Interviewer: The target is an Rsd/AlgQ family anti-sigma factor from Gammaproteobacteria: MSTQQVAADRRALSHRQIEKLVEDRTEMLSLYSRLASSRPLKGNPAAPAMLQTFCQLLVDYAADSHFRLYKYIDEKNERRRAVLQIAETIYPKILDSTDVILDFNDKYDCGEHCEITDSLEEDLSKLGVALANRIELEDKLINILINHPKP

The starting nanobody, numbered sequentially rather than by an antibody scheme, is: EVQLVESGGGLVQPGGSLTLSCAASGFSIFFFVAAWYRQAPGKKRELVAGIGVTGRPKYMDSVKGRFTISRDNAKNSVYLQMNSLRAEDTAVYYCATSIGKITVSLNQEDWDLWGQGTLVTVSS

In silico complex, binder last:
Amino acid sequence: MSTQQVAADRRALSHRQIEKLVEDRTEMLSLYSRLASSRPLKGNPAAPAMLQTFCQLLVDYAADSHFRLYKYIDEKNERRRAVLQIAETIYPKILDSTDVILDFNDKYDCGEHCEITDSLEEDLSKLGVALANRIELEDKLINILINHPKP
Amino acid sequence: EVQLVESGGGLVQPGGSLTLSCAASGFSIFFFVAAWYRQAPGKKRELVAGIGVTGRPKYMDSVKGRFTISRDNAKNSVYLQMNSLRAEDTAVYYCATSIGKITVSLNQEDWDLWGQGTLVTVSS
Repeated sequence: MSTQQVAADRRALSHRQIEKLVEDRTEMLSLYSRLASSRPLKGNPAAPAMLQTFCQLLVDYAADSHFRLYKYIDEKNERRRAVLQIAETIYPKILDSTDVILDFNDKYDCGEHCEITDSLEEDLSKLGVALANRIELEDKLINILINHPKP
Repeated sequence: EVQLVESGGGLVQPGGSLTLSCAASGFSIFFFVAAWYRQAPGKKRELVAGIGVTGRPKYMDSVKGRFTISRDNAKNSVYLQMNSLRAEDTAVYYCATSIGKITVSLNQEDWDLWGQGTLVTVSS
């Protein structure tokens, strides 16, 4: 296998990882937006099912983005010390948002008999801020990975 | 070569304490969920404690309050502090890691890498 073919294969793999991350993010954000615009949520008979689905998408997004970012870092680690330094700075901040995601999931992933409390609207607002911050950090890391290809 | 190596097992009296260590090599533990499983003779392997990527622990009910799981990313290691040991804690203890997860899984199939185990015997 030629050096050019190996390099092309790595770029194709990295592109697929980014595409999958964006797909997972888009699915999750679409349902977040539907929940955030469905007010009031307390007493809404559709809310428990929407929330159950959203929690699944939320955790799936967080797990998939964690896995995809790890794969990018692993693929680049041979020659990209600068990428590793930035990942070490950014990744802990991404984990902070993961804590907010997991707190939300622990509270609201409770199925058809989920009790929707008064705190849901505030918790969605807090989650929205955390998701915005996470997406900014993810995009910074992705941009660095794209702009520092392996020679 | 990627591997997990457990240490710290041994013979201890009831009420005593042990610290198990799991050293990762060939990869950074920072990116993975980790767990301690145990298997007593004639029993199924069971989750004892796990720690997610954000540091969230999970414990089986019978060890809550007695065992503490922790991770030291600088030493690339996971620890299990076992206090107030009982005879029923006697088992081979295994360290495991999982890629692609952020929380501790109850499903043994989700764990990608296992250590060889370290024996803990609680006997008077």

Designer: Every structure and binding outcome here is predicted, not measured.

Interviewer: Do G100I and I102T, both in the binder's CDR3, leave its affinity intact?

Designer: No, predicted affinity drops, so the start remains the reference, our best design so far. The pair replaces a flexible glycine with a branched side chain and makes position 102 smaller and more polar. Neither design can be placed reliably on the target, so contacts can't explain the drop.

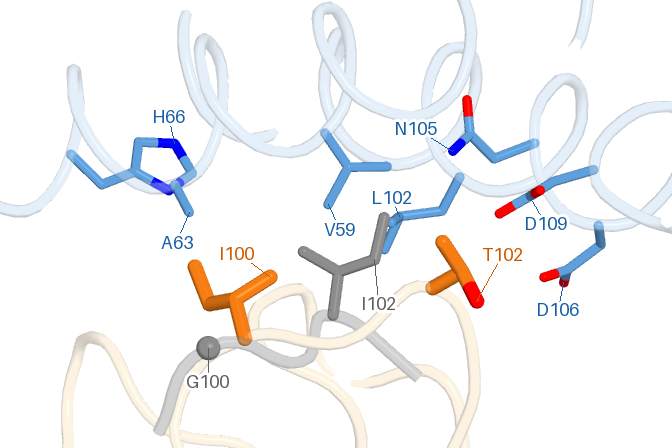
G100I and I102T near target V59, H66 and L102, with the old binder laid onto the new pose, old side chains in gray, new ones in orange and target residues in blue. In every panel, a dashed line is a polar contact in that particular model; the discussion ignores those that don't recur across predictions.

Interviewer: I'm deciding whether to order F32L, in CDR1. Does it bind better or worse than the reference?

Designer: Worse; modelled binding drops. Leucine stays hydrophobic but lacks the aromatic ring. That may matter, although the placement is still too uncertain to say what the ring touches.

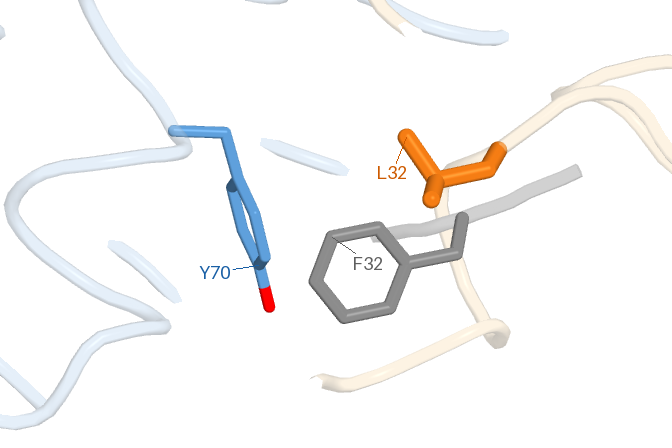
The binder's F32L change beside target Y70.

Interviewer: Are F31Y in CDR1 and I99G in CDR3 expected to increase affinity?

Designer: Yes, a large increase is expected, and this becomes the reference. The binder now has a well-defined pose. Its Y31 rests against target H66, Y70 and Y91, with a backbone hydrogen bond to H66, while its G99 makes a backbone hydrogen bond to target T3. Removing isoleucine's bulk may let CDR3 come closer, but this step can't separate the two changes.

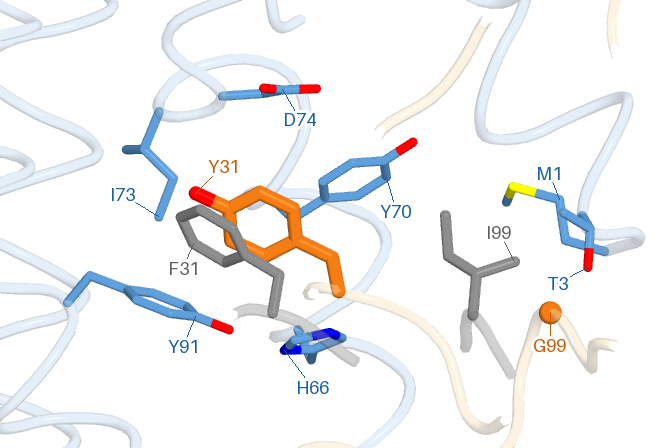
F31Y and I99G with target T3, H66, Y70 and Y91.

Interviewer: Were the binder also to carry F30G, in CDR1, how would it fare?

Designer: Likely far better than the reference, so the change is kept. Binder F30 lies against target Y91 and L95, whereas glycine only grazes Y91. Binder T103 and D112 also lose their packing against target L102 and T3, respectively. Those losses don't explain a gain; perhaps glycine lets the loop adopt a less strained shape.

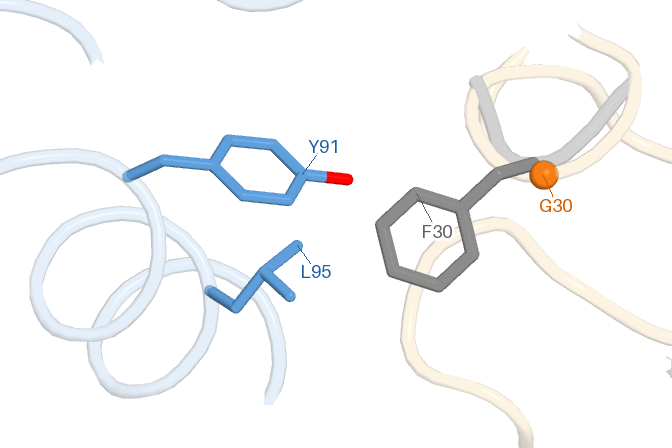
F30G beside target Y91 and L95.

Interviewer: Does affinity survive Y31S together with I102N?

Designer: No, predicted affinity falls sharply, and the binder no longer has a reliable placement. In the reference, its Y31 meets target Y70, I73 and Y91, and its I102 nestles among target V59, A62, A63, H66 and L102. Both patches are largely hydrophobic and probably suit small polar side chains poorly, though either change could be responsible.

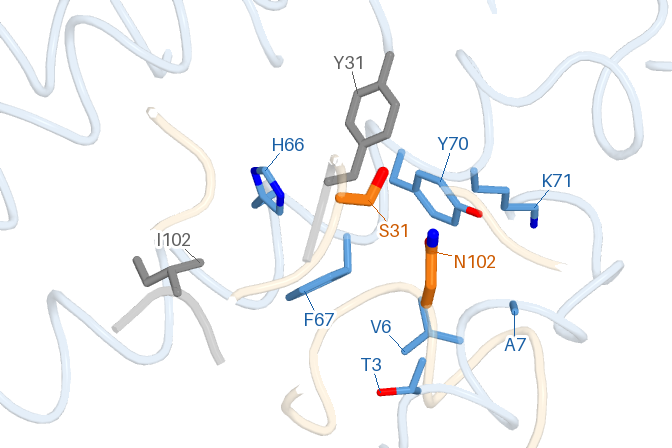
Y31S and I102N, with the variant laid onto the earlier design's pose, near target T3, H66, F67 and Y70.

Interviewer: Suppose I order Y31H with K101M, in CDR3. Better or worse than the reference?

Designer: Worse; computed binding drops. Binder H31 keeps the tyrosine's contacts and adds a hydrogen bond to target Y91, while M101, like the lysine, only brushes target F67. Elsewhere, binder R56 loses its salt bridge to target D99. That may outweigh the new bond, but I can't assign it to either change.

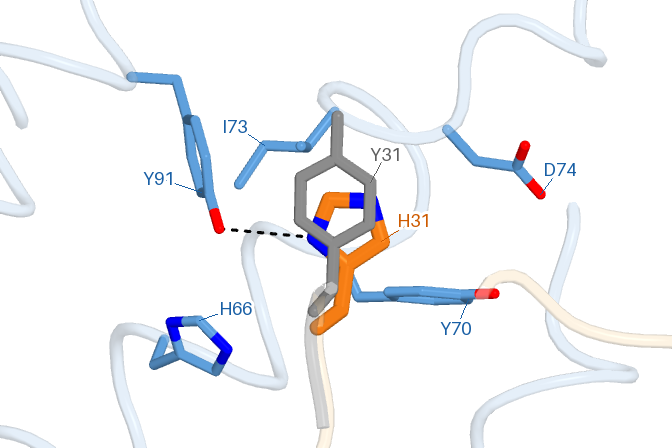
Y31H among target H66, Y70, I73 and Y91.

Interviewer: Should we expect higher affinity from F32R plus T54I, in CDR2?

Designer: No; a large decrease is expected. Binder F32 sits among target T3, V6, F67 and Y70. Arginine gives those up for a salt bridge with target D74, and the pose shifts. At binder position 54, isoleucine keeps contact with target T98 and D99 and adds L95 and L102, but loses threonine's hydrogen bond to D99. Both the lost ring and the lost hydroxyl could contribute.

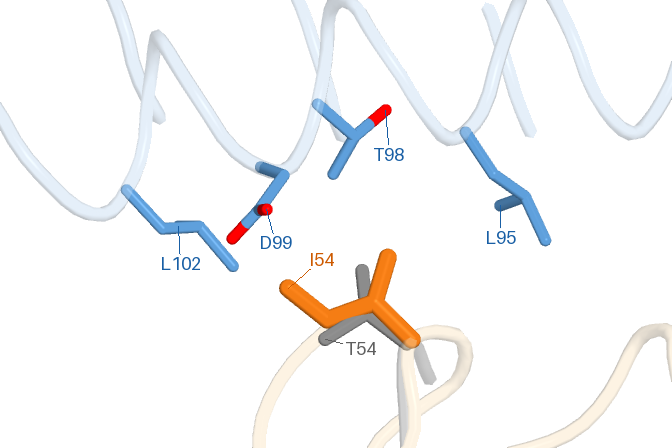
T54I with target L95, T98, D99 and L102.

Interviewer: How would the binder fare with just F32H?

Designer: Likely worse than the reference. Histidine also leaves the phenylalanine's site, hydrogen bonding to target D74 instead. The pose shifts, and binder F27, T97 and G99 lose their interactions with target T3. Since leucine is also disfavored here, I infer that the site prefers a side chain that is both aromatic and nonpolar.

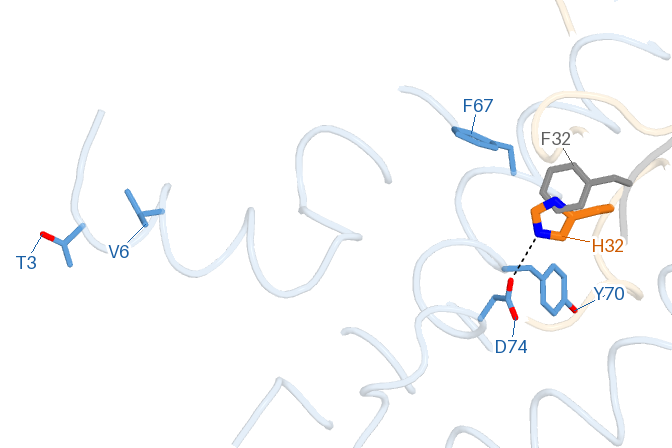
F32H with target T3, V6, F67, Y70 and D74.

Interviewer: Does Y31F leave affinity intact?

Designer: Yes, predicted affinity is about the same, and the reference keeps its tyrosine. Phenylalanine preserves the backbone hydrogen bond to target H66 and the packing against Y70, I73 and Y91, and also reaches D74. The hydroxyl looks dispensable, which suggests that I99G drives the earlier gain from F31Y with I99G.

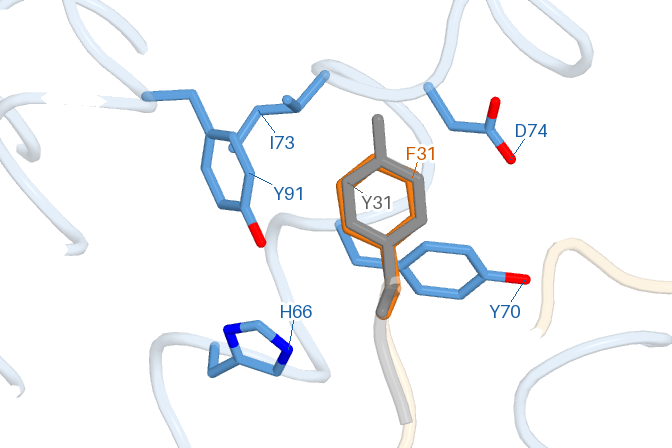
Y31F among target H66, Y70, I73, D74 and Y91.

Interviewer: I'm considering an order for F27L, in CDR1, with G99R. Does that bind better or worse?

Designer: Worse; binding is predicted to drop. Binder F27 leans on target T3, while leucine only skims Y70 and D74. Binder R99 loses glycine's backbone hydrogen bond to T3 and hardly reaches target F67. Binder F32 also loses contact with T3 and V6. Together, the changes seem to loosen the hold on the target's N-terminal helix.

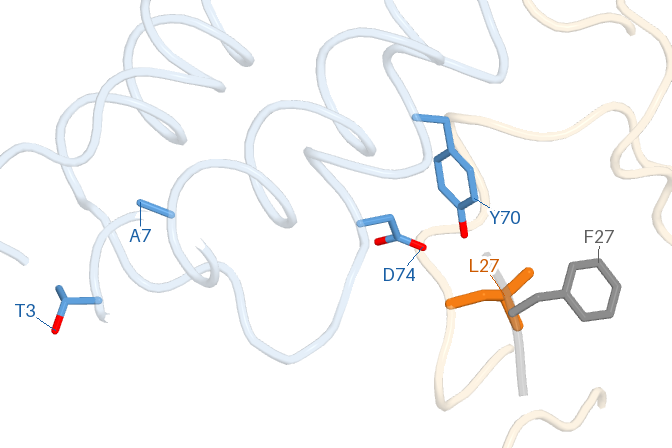
F27L with target T3, A7, Y70 and D74.

Interviewer: Is K101G expected to raise affinity?

Designer: No; a decrease is expected. The lysine has only a glancing contact with target F67, and glycine an equally faint one with A63. Some contacts appear elsewhere, but neighboring binder I102 loses its packing against target V59. Extra flexibility may leave that isoleucine less well seated.

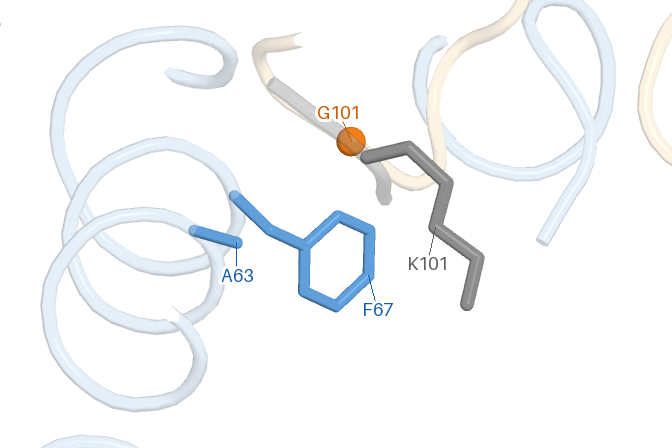
K101G near target A63 and F67.

Interviewer: Were the binder to carry Y31F and K101S together, how would it compare?

Designer: Likely better than the reference, and both changes carry forward. Binder F31 again adds contact with target D74, S101 lightly touches target A63 and F67, and binder D112 regains its packing against target T3. Because Y31F alone is about neutral, serine probably supplies the gain, at least alongside F31. It may remove lysine's bulk without making the loop as loose as glycine does.

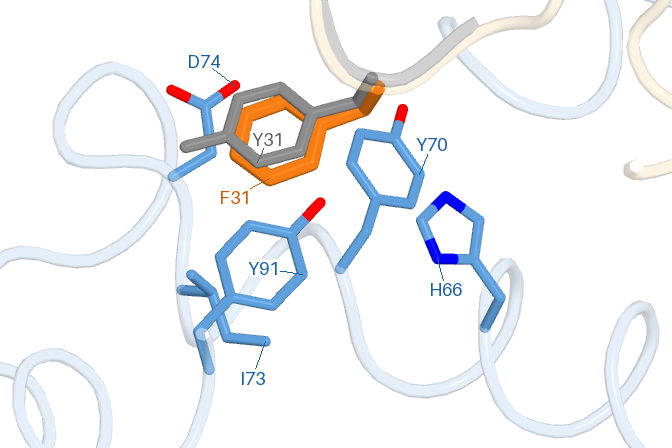
Y31F with target H66, Y70, I73, D74 and Y91 around it.

Interviewer: Does F27R leave that design's affinity intact?

Designer: No, modelled affinity drops steeply. Arginine abandons the ring's contact with target T3 and scarcely reaches D74. Binder F31 loses target I73, binder F32 loses T3, and framework V2 loses target Q4. New contacts, including a backbone hydrogen bond from binder S28 to D74, apparently don't compensate. F27 may help organize the other CDR1 rings.

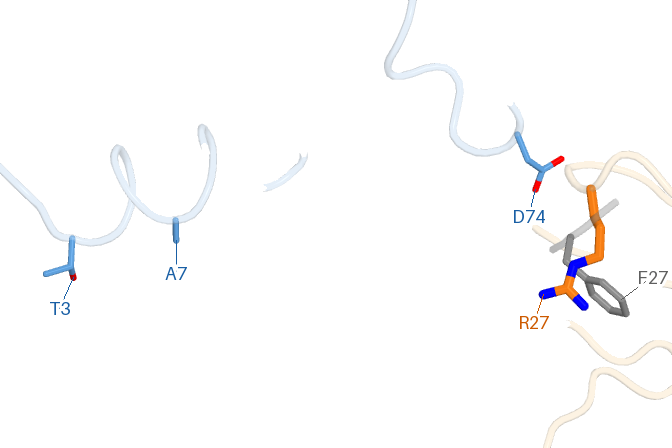
F27R near target T3, A7 and D74.

Interviewer: What about ordering S28P in CDR1 with Q108E in CDR3: better or worse?

Designer: Worse; predicted binding drops. Binder S28 hydrogen bonds to target D74. Proline has no donor to offer and lies against target Y70 instead, while binder F31 also loses contact with D74. Neither residue at binder position 108 touches the target consistently, so I suspect the proline, although this step doesn't isolate it.

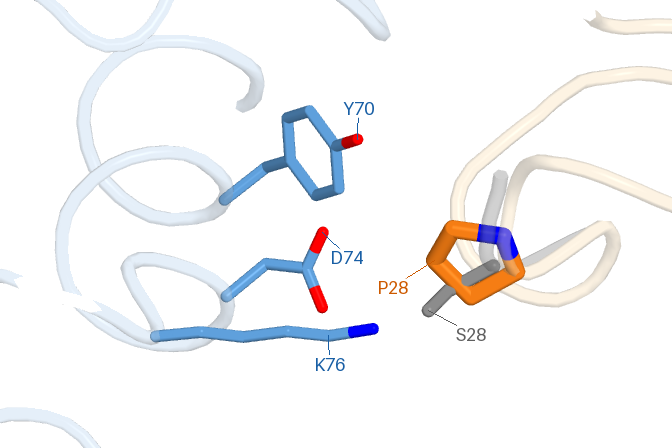
S28P beside target Y70, D74 and K76.

Interviewer: With F31 and S101 now in the binder, is F32H expected to increase affinity?

Designer: No; a large decrease is expected this time. Histidine again trades target T3, V6, F67 and Y70 for a hydrogen bond to D74. The pose shifts, separating binder V2, F27 and F31 from target Q4, T3 and I73, respectively. The polar bond seems a poor substitute for the ring's packing.

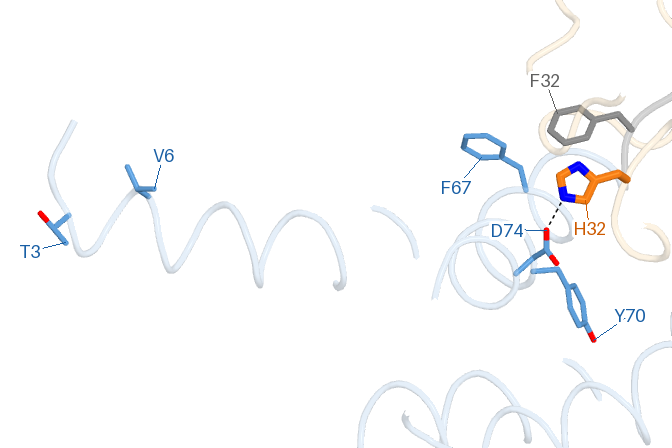
F32H alongside target T3, V6, F67, Y70 and D74.

Interviewer: Which design ranks highest overall?

Designer: The one carrying F30G, I99G and K101S, with position 31 back at its starting phenylalanine. It has a confidently modelled interface and is predicted to bind far better than the start: EVQLVESGGGLVQPGGSLTLSCAASGFSIGFFVAAWYRQAPGKKRELVAGIGVTGRPKYMDSVKGRFTISRDNAKNSVYLQMNSLRAEDTAVYYCATSGGSITVSLNQEDWDLWGQGTLVTVSS

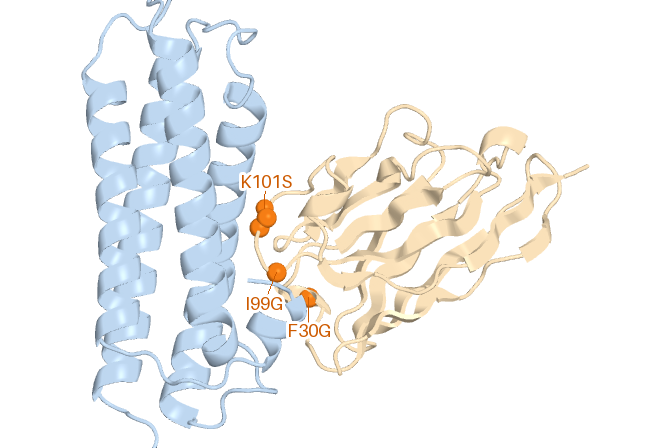
The whole final complex, with the target in pale blue, the binder in pale orange and side chains that differ from the start as orange spheres.

Interviewer: So what does this target want from a binder?

Designer: The predictions favor an aromatic CDR1 against the target's helices. That means F27 on target T3, phenylalanine or tyrosine at 31 against target Y70, I73 and Y91, and F32 among target T3, V6, F67 and Y70. In CDR3, I102 fills the hydrophobic patch around target V59, A62 and A63. Next to these anchors, small binder residues are favored: glycine at 30 and 99, and serine at 101.

Polar contacts complete the modelled interface, though their individual worth is untested. Binder S28 hydrogen bonds to target D74 and binder T54 to target D99. Binder R56 forms salt bridges with target D99, D103 and D106, while binder T97, G99 and D112 hydrogen bond to target T3.

The predictions disfavor leucine or histidine at binder position 32, arginine at 27, phenylalanine at 30 and glycine at 101. Paired changes also argue, less firmly, against arginine at 32, bulk at 99 and polar side chains at 102. Above all, they favor keeping the CDR1 rings seated over trading them for a polar bond to target D74.